The difficulty with this site is that it is greasy and acidic at once. The target is the hydrolase Cof from Bacillales, a member of the HAD superfamily, and the patch in question puts V127, L128, W172 and P174 close to a scatter of acids: D13, D18, E154, D155, D178 and D209. A binder has to cover the hydrophobic surface without leaving those charges unanswered.

Target sequence: MINTRRMIFFDVDGTLLDQHQRLPSSTKNAIKALQRDGHEIAIASGRSPFMIDDLAEELQIDSYVGFNGQYVILKGELIYHNPIESELLSSFSQFAIGNHHPLVYLNQESMRSNILYHSRIETCIAVLQHEHPKYDPQFHINRKIYQAMLFCTEDEELNYRNHFKGLEFVRWHPYAMDVLPAGGSKAIGIAQLIAKLGFSPDEVYAFGDNLNDIEMFRYVGNSVAMGNSPVSLKRLAQFVTTDVDQDGIANGLRMMGLIL

The binder is a nanobody, numbered sequentially along the chain shown.

Starting nanobody: QVQLQESGGGLVQPGGSLRLSCAASGSDISDNEVGWYRQAPGKQREPVAISLSDSTTEYAEPVKGRFTISRDNAQNKVYLQMNSLKPEDTAVYYCWLVNYYYRQLSWGQGTQVTVSS

Folding the sequences together gives this model.
């Protein structure tokens, strides 16, 4: 341990990966330089763990905050999780089935639908570059579920928001909402991880590029917005670097004095 | 910040045609899903057409064969060609975009289409 050892968190989409899902070589080299200097590195993502595994392996990062703070791995070990409460999930599921609204359940390893095929599932999941999830209507039984996808239109969503206050509903498609435990954020997951490692927020750096990074930026002592970020995130961040495809990670790390 | 601006609405007689345009900024449509919704007076919003990032299109049943969604990726615009218009097509038409990487839905402000004799 030396006085310069820091903790650095990186978002994935628009931060580590460009719009074409490519990892820039400058980003990979910069992260390897951080690792050689003994810095602690983690991914902080809204994605499920199974969607970041290949990137994490390529970068040799074994610590991450997934499911937007609800699933936290420190050096390969689960140290914190907050699944959807079982009775709440069961009630929500029965309500969706009664309304003929399909569901997809997600855990750390996979996602499964409660219906063999639905065109809205296929349409929305293609946004994630993923095929229609396999059928398993009992996937949520005796498993911890950290997220669901609810396939309904905007005109149907108020009934869910009114009935299920313990869940957070985030619409991302005209046909789909994400369903999460209420109160999640990347900041919560980061706090769990740095408490275990003994860092204070002042010793922590976070790179991000989107609105789900706001709470993370408010929590860490050193927030860095990517050039491709919304203006509102850039105004909040302490530092702004260049775009993800313009060496933004490497440039930002140099700006912070973390690499040469 | 994604911004969407619709144009091309107006008053048209039954059987007529209109072409709606939606100009996008803050995100490239080529990488994303785009589409159109409409809201008739006193009714909830309903889907009209969707263009997936792989150029697959889908249409609501009432408009199949009459409406065509298309893109101009170079100008970052989405179009809705509306033919054989009926009074039932009277609505405010909203362009929307799903940002692929951020999983974020954005709506335009809407453009009024009125079909009456």
């Amino acid at each position: 341990m030396i006085n310069t050892r820091r903790m650095i968190f990186f978002d994935v989409d628009g931060t580590l990966l460009d719009q074409h899902q490519r990892l820039p070589s400058s980003t990979k080299n910069a992260i390897k330089a951080l690792q050689r200097d003994g810095h602690e590195i983690a991914i902080a993502s809204g994605r499920s763990p199974f969607m970041i595994d290949d990137l994490a392996e390529e970068l040799q990062i074994d610590s991450y905050v997934g499911f937007n703070g609800q699933y936290v791995i420190l050096k390969g070990e689960l140290i914190y999780h907050n699944p959807i409460e079982s009775e709440l999930l069961s009630s929500f599921s029965q309500f969706a089935i009664g309304n003929h609204h399909p569901l997809v359940y997600l855990n750390q390893e996979s996602m499964r639908s409660n219906i063999l095929y639905h065109s809205r599932i296929e349409t929305c999941i293609a946004v994630l570059q993923h095929e229609h999830p396999k059928y398993d209507p009992q996937f949520h039984i005796n498993r911890k579920i950290y997220q669901a996808m609810l396939f309904c239109t905007e005109d149907e969503e108020l009934n869910y928001r009114n009935h299920f206050k313990g869940l957070e509903f985030v619409r991302w498609h005209p046909y789909a909402m994400d369903v999460l435990p209420a109160g999640g954020s990347k900041a919560i997951g980061i706090a769990q991880l740095i408490a275990k490692l003994g860092f204070s927020p002042d010793e922590v750096y976070a790179f991000g590029d989107n609105l789900n990074d706001i709470e993370m930026f408010r929590y860490v002592g050193n927030s860095v917005a990517m050039g491709n970020s919304p203006v509102s995130l850039k105004r909040l961040a302490q530092f702004v670097t260049t775009d993800v495809d313009q060496d933004g990670i490497a440039n930002g790390l140099r700006m912070m004095g973390l690499i040469l | 910040q994604v911004q969407l601006q619709e144009s091309g609405g107006g008053l048209v007689q039954p059987g007529g045609s209109l072409r709606l345009s939606c100009a996008a900024s803050g995100s490239d449509i080529s990488d994303n899903e785009v589409g159109w919704y409409r809201q008739a007076p006193g009714k909830q919003r309903e889907p009209v057409a969707i263009s997936l990032s792989d150029s697959t299109t889908e249409y609501a049943e009432p408009v199949k064969g009459r409406f065509t969604i298309s893109r101009d990726n170079a100008q970052n615009k989405v179009y809705l060609q509306m033919n054989s218009l009926k009074p039932e097509d009277t609505a405010v038409y909203y362009c929307w975009l799903v940002n692929y990487y951020y999983r974020q839905l954005s709506w335009g402000q809407g453009t009024q289409v009125t079909v009456s004799s």

In the starting model, the third CDR loop does most of the work. V98 and L105 cover hydrophobic surface, R103 pairs with the target's D178, and Y102 hydrogen-bonds to D209 and N228. In the framework, R45 forms a salt bridge with the target's E154. All structures and all changes in binding here come from a structure prediction model's own judgement of the interface; nothing was measured in a lab.

## Mutant 1: R103M

R103M swaps a charged CDR3 side chain for a flexible, neutral one. It is expected to be a much weaker binder, so the starting design remains the current lead. R103 lies against the target's L128 and W172 and makes a salt bridge with D178. With methionine, the model no longer settles on a reliable arrangement, so there are no new contacts to read. Methionine can still offer greasy surface but cannot pair with D178, and that missing charge is the likely problem.

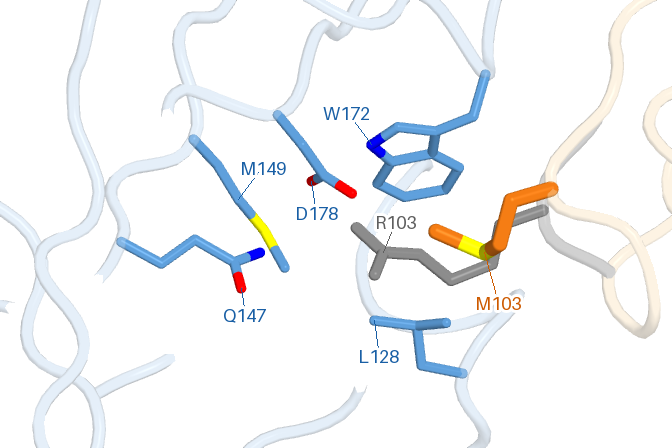
Close-up of R103M with the old side chain in gray, the new one in orange and target residues, including L128, W172 and D178, in blue. Dashes in these pictures mark polar contacts in a single prediction; only those that persist from model to model count as bonds in the text.

## Mutant 2: Y101Q

Y101Q replaces an aromatic CDR3 residue with a smaller polar one. The mutant is expected to be a stronger binder and becomes the current lead. Y101 touches the target's D13 and Q19 and hydrogen-bonds to the backbone of Q19. Q101 keeps D13, and its side chain now hydrogen-bonds to the backbone of L17 and D18. Elsewhere, Y102 loses its hydrogen bond to N228. Perhaps a smaller side chain simply fits this loop-lined spot better than a bulky ring.

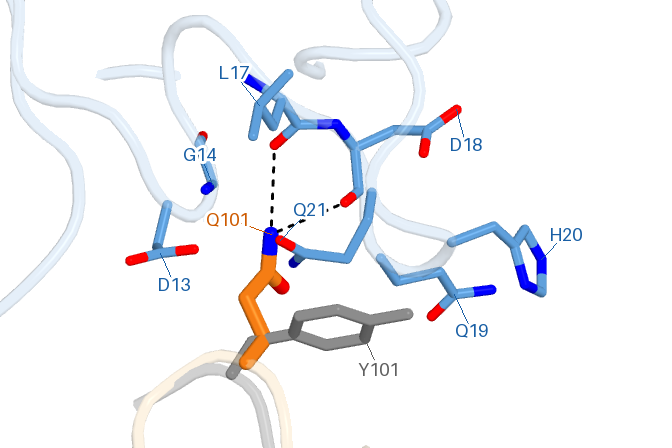
Close-up of Y101Q beside target residues D13, L17, D18 and Q19.

## Mutant 3: R103K

R103K returns to position 103, this time keeping the positive charge. It is expected to be a stronger binder than the Y101Q lead, and the mutation is carried forward. Arginine and lysine show the same contacts: L128 and W172 along the side chain, and a salt bridge with the target's D178. The contact pattern therefore doesn't explain the predicted gain.

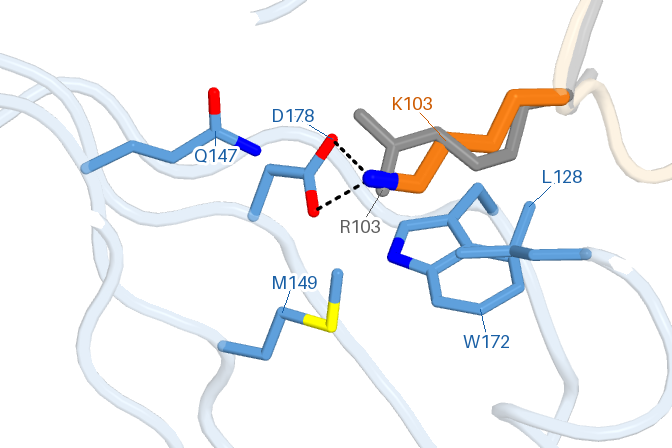
Close-up of R103K beside target residues L128, W172 and D178.

## Mutant 4: L105P

L105P puts a proline near the end of CDR3. This one is expected to be a much weaker binder, and the current lead stays in place. L105 nestles among the target's R171, W172, H173 and P174. The proline version gives no dependable pose, so its contacts can't be compared. Proline is both smaller than leucine and more rigid, which may disturb the loop as well as the greasy contact.

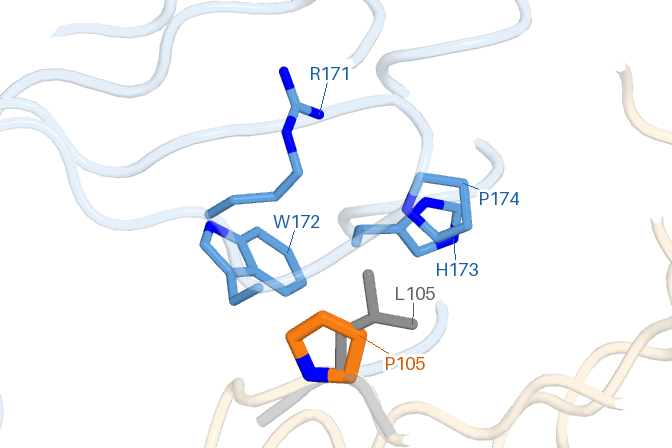
Close-up of L105P, laid onto the earlier design's pose, beside target residues R171, W172, H173 and P174.

## Mutant 5: E33Q

E33Q neutralizes an acid in CDR1 with almost no change in size. The result is expected to be a stronger binder, and Q33 joins the current lead. E33 rests against the target's V127 and hydrogen-bonds to H173. Q33 keeps both and adds a hydrogen bond from its side chain to the backbone of T123, while V98 loses its contact with W172. A plausible reading is that a neutral, polar side chain suits this spot better than a negative one.

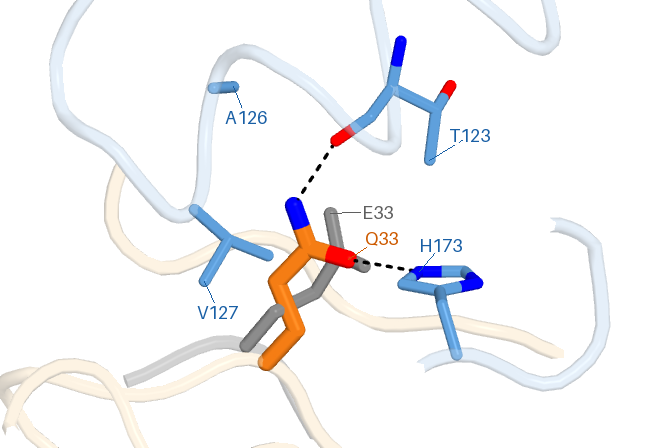
Close-up of E33Q beside target residues T123, V127 and H173.

## Mutant 6: Q104S

Q104S shortens a polar CDR3 side chain. It is expected to bind about as well as the current lead, which is kept. Both Q104 and S104 make only marginal contact with the target's W172. Nearby, Y100 picks up V127 and drops a hydrogen bond to Q129. With so little touching the target at 104, a small effect is unsurprising.

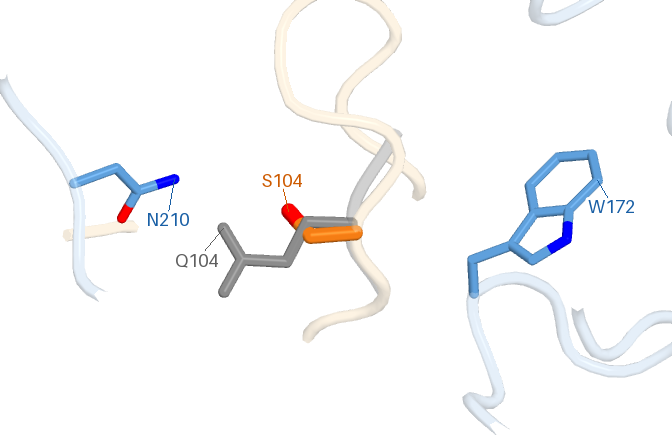
Close-up of Q104S beside target residues W172 and N210.

## Mutant 7: Q101K

Q101K introduces a positive charge beside target acids, which looks attractive on paper. Yet the mutant is expected to be a weaker binder, so Q101 stays. In the current lead, Q101 contacts D13 and Q19 and hydrogen-bonds to the backbone of L17 and D18. K101 retains only D13, with no salt bridge modelled, although Y100 gains V127. The added charge apparently doesn't pay for the contacts that go missing.

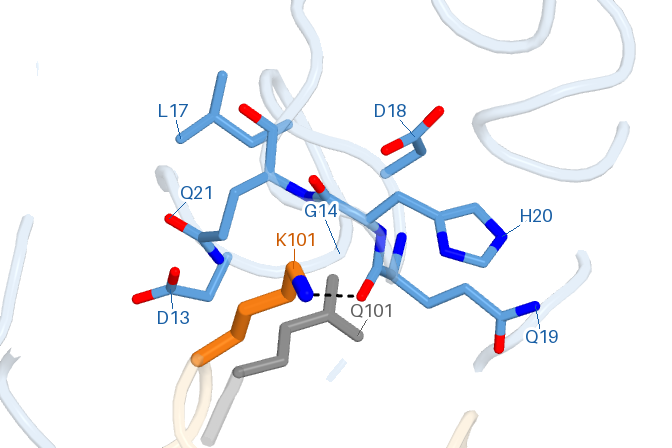
Close-up of Q101K beside target residues D13, L17, D18 and Q19.

## Mutant 8: Q101L

Q101L tests a greasy side chain at the same place. The mutant is expected to be level with the current lead, and glutamine is retained. L101 still covers the target's D13 and Q19 but gives up both backbone hydrogen bonds. Meanwhile D31 gains a hydrogen bond to H20, and Y100 reaches V127. The lost hydrogen bonds seem either dispensable or offset by these other changes.

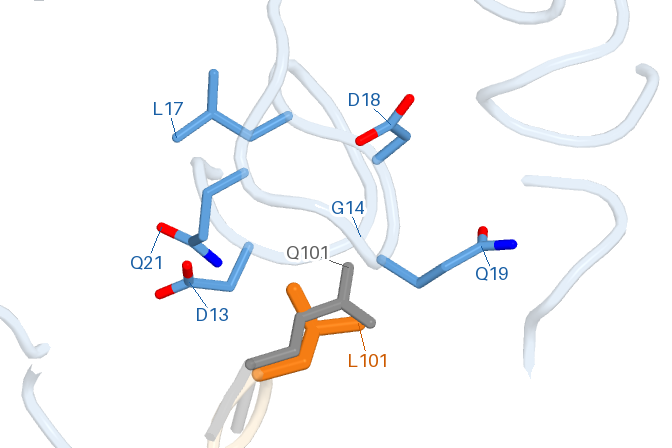
Close-up of Q101L beside target residues D13, L17, D18 and Q19.

## Mutant 9: K103L

K103L removes the charge at 103 but leaves a sizeable hydrophobic side chain. It is expected to be a weaker binder, so K103 stays in the current lead. Leucine still lies against the target's L128 and W172, and Y100 gains V127, but the salt bridge with D178 is gone. The likely cost is a target acid left without its positive partner.

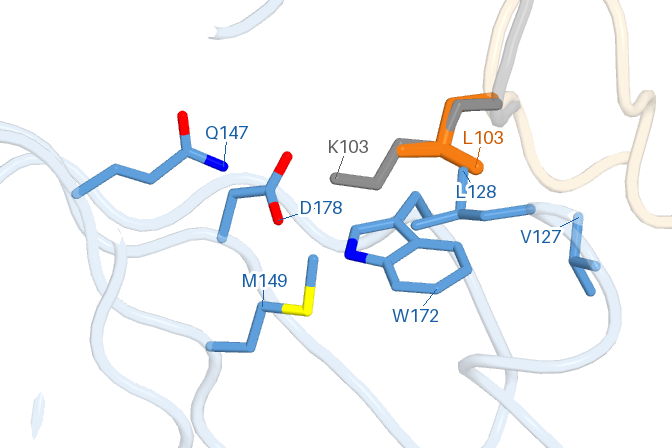
Close-up of K103L beside target residues L128, W172 and D178.

## Mutant 10: V98T

V98T trades a greasy CDR3 side chain for a polar one of nearly equal size. The mutant is expected to bind about as well as the current lead, which doesn't change. V98 sits on the target's V127 and H173. T98 keeps both, adds W172, and hydrogen-bonds to that residue's backbone. Around it, D31 gains a hydrogen bond to H20, while Y100 gives up Q129 for V127. Similar size may be why the swap is tolerated.

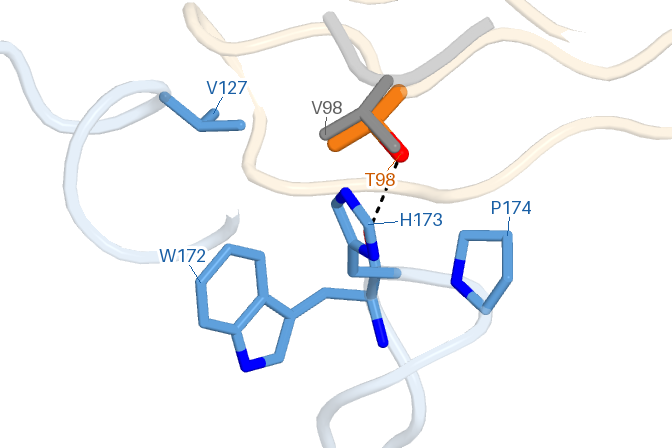
Close-up of V98T beside target residues V127, W172 and H173.

## Mutant 11: K103A

K103A cuts the side chain at 103 down to a stub. It is expected to be a much weaker binder, and lysine is kept. A103 touches only the target's W172, losing both L128 and the salt bridge with D178. E58 also loses its hydrogen bond to T123. Y100 swaps its hydrogen bond to Q129 for one to the backbone of Q19, and gains V127. Losing charge and length together probably outweighs anything Y100 gains.

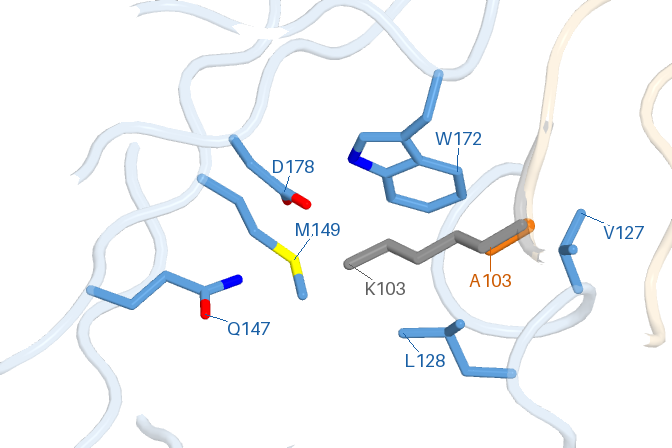
Close-up of K103A beside target residues L128, W172 and D178.

## Mutant 12: V98I

V98I adds a single carbon to a residue that is already greasy. Despite that, it is expected to be a much weaker binder, and V98 remains. I98 touches the same target residues as before, V127 and H173. L105 loses R171, and Y100 trades its hydrogen bond to Q129 for contact with V127. These shifts hardly account for so large a predicted drop; the extra bulk may be poorly accommodated, but that is a guess.

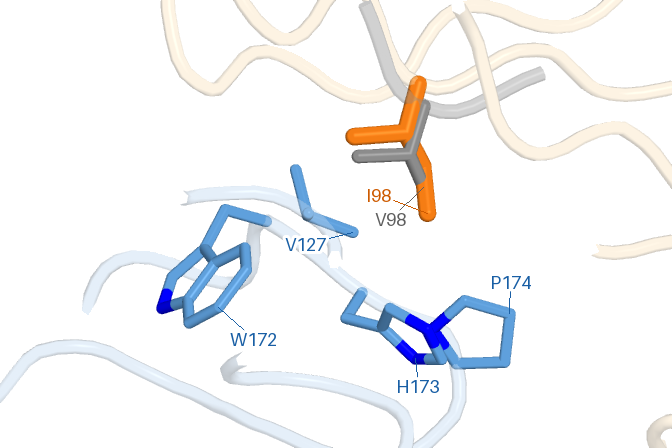
Close-up of V98I beside target residues V127, W172 and H173.

## Mutant 13: K103R

K103R restores the original arginine in the context of the newer lead. It is expected to be on a par with that lead, so lysine stays. Both side chains lie along the target's L128 and W172 and form the salt bridge with D178. Sharing a positive charge and a long side chain is probably enough to make them interchangeable here.

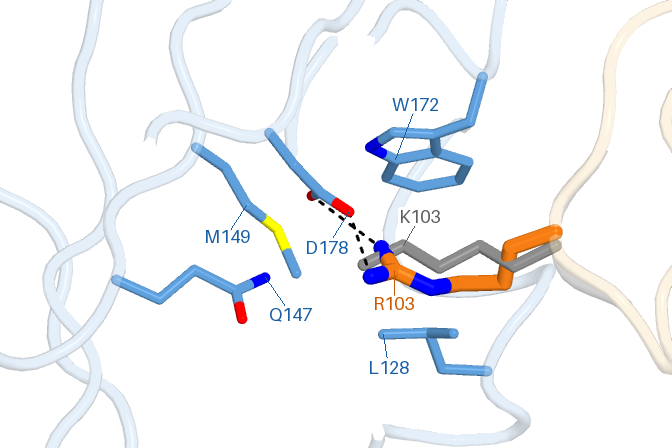
Close-up of K103R beside target residues L128, W172 and D178.

## Mutant 14: Y102R

Y102R exchanges a CDR3 aromatic for a positive charge facing an acid. The mutant is expected to be a weaker binder, and Y102 is kept. Y102 packs against the target's D13 and D209 and hydrogen-bonds to D209. R102 makes a salt bridge with D209 but loses the packing. The new charge pair apparently doesn't make up for the lost aromatic surface.

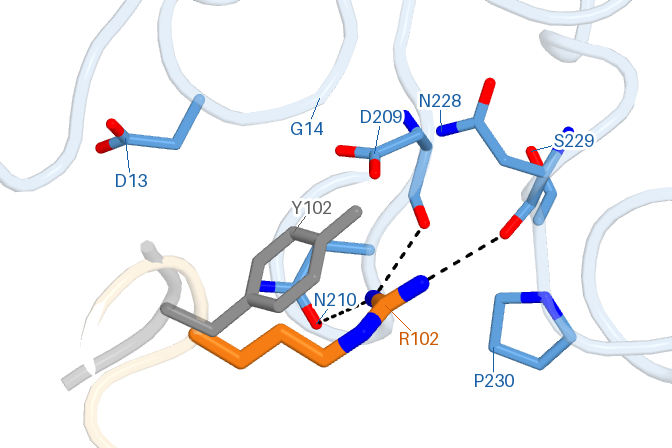
Close-up of Y102R beside target residues D13, D209 and N210.

## Mutant 15: Y100F

Y100F strips the hydroxyl from a CDR3 tyrosine and leaves the ring. It is expected to bind about equally well, so the current lead is unchanged. Y100 touches the target's Q21, L128 and Q129 and hydrogen-bonds to Q129. F100 keeps Q21 and Q129 but loses L128 and the hydrogen bond. The hydroxyl's polar contact seems to contribute little.

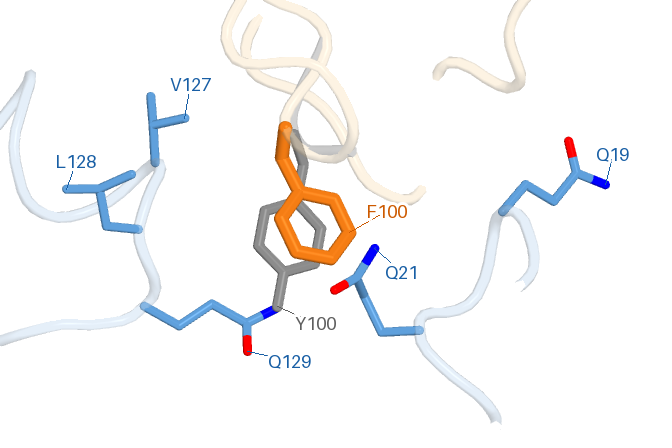
Close-up of Y100F beside target residues Q21, L128 and Q129.

## Mutant 16: Y100A

Y100A removes the ring as well. This mutant is expected to be a stronger binder and becomes the current lead. A100 only grazes the target's Q21 and V127, so the tyrosine's contacts with L128 and Q129 are gone. D31 gains a hydrogen bond to H20, but that same bond appears in Q101L and V98T without a predicted gain. The contacts don't explain this improvement.

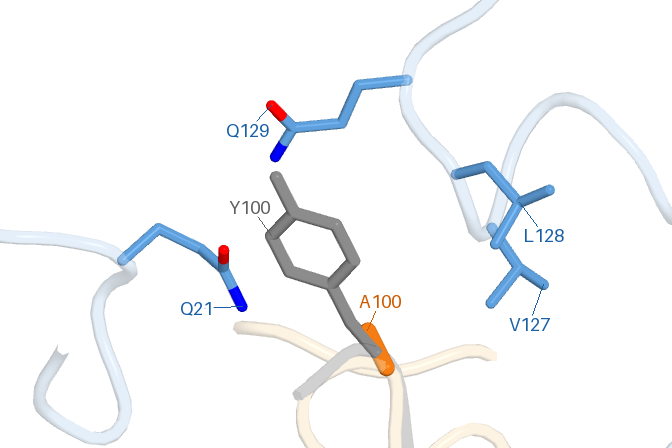
Close-up of Y100A beside target residues Q21, V127, L128 and Q129.

## The best design

The overall best is the last lead, carrying E33Q + Y100A + Y101Q + R103K. It is expected to be a much stronger binder than the starting nanobody, though whether it really binds is unknown.

Final sequence: QVQLQESGGGLVQPGGSLRLSCAASGSDISDNQVGWYRQAPGKQREPVAISLSDSTTEYAEPVKGRFTISRDNAQNKVYLQMNSLKPEDTAVYYCWLVNAQYKQLSWGQGTQVTVSS

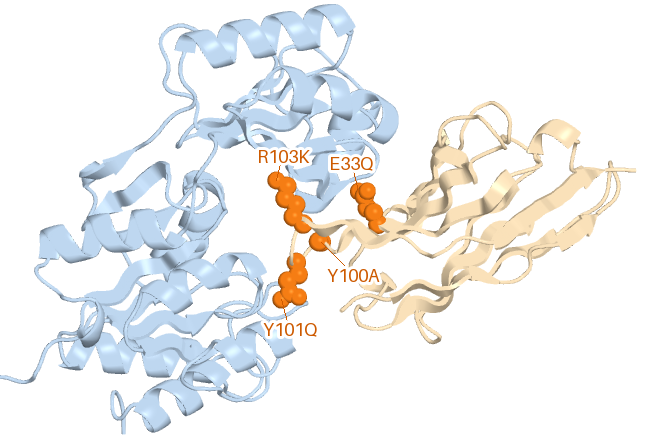
The whole final complex, with the target in pale blue, the binder in pale orange and the side chains that differ from the start as orange spheres.

## What this target wants from a binder

The predictions favor a long, positively charged side chain at 103, lying along the target's L128 and W172 and reaching D178. Lysine and arginine both serve; lysine came out ahead in one background and level in another. Methionine, leucine and alanine all lose ground, so grease alone isn't enough.

At 98, keep to the size of valine or threonine and avoid isoleucine. Leucine at 105 covers the strip from R171 to P174, and proline should be avoided there. Tyrosine at 102 is favored over arginine, even with D209 close by.

At 101, glutamine beats tyrosine and leucine matches glutamine, while lysine is disfavored: nearby acids don't guarantee that a positive charge will help. At 33, neutral glutamine is preferred to glutamate. Position 100 needs no large side chain, since alanine is predicted to do better than tyrosine, for reasons the contacts leave open. Position 104 matters little, at least between glutamine and serine.

The framework contacts, including R45 with the target's E154, persist in the final model but were never varied, so their importance remains untested even in prediction.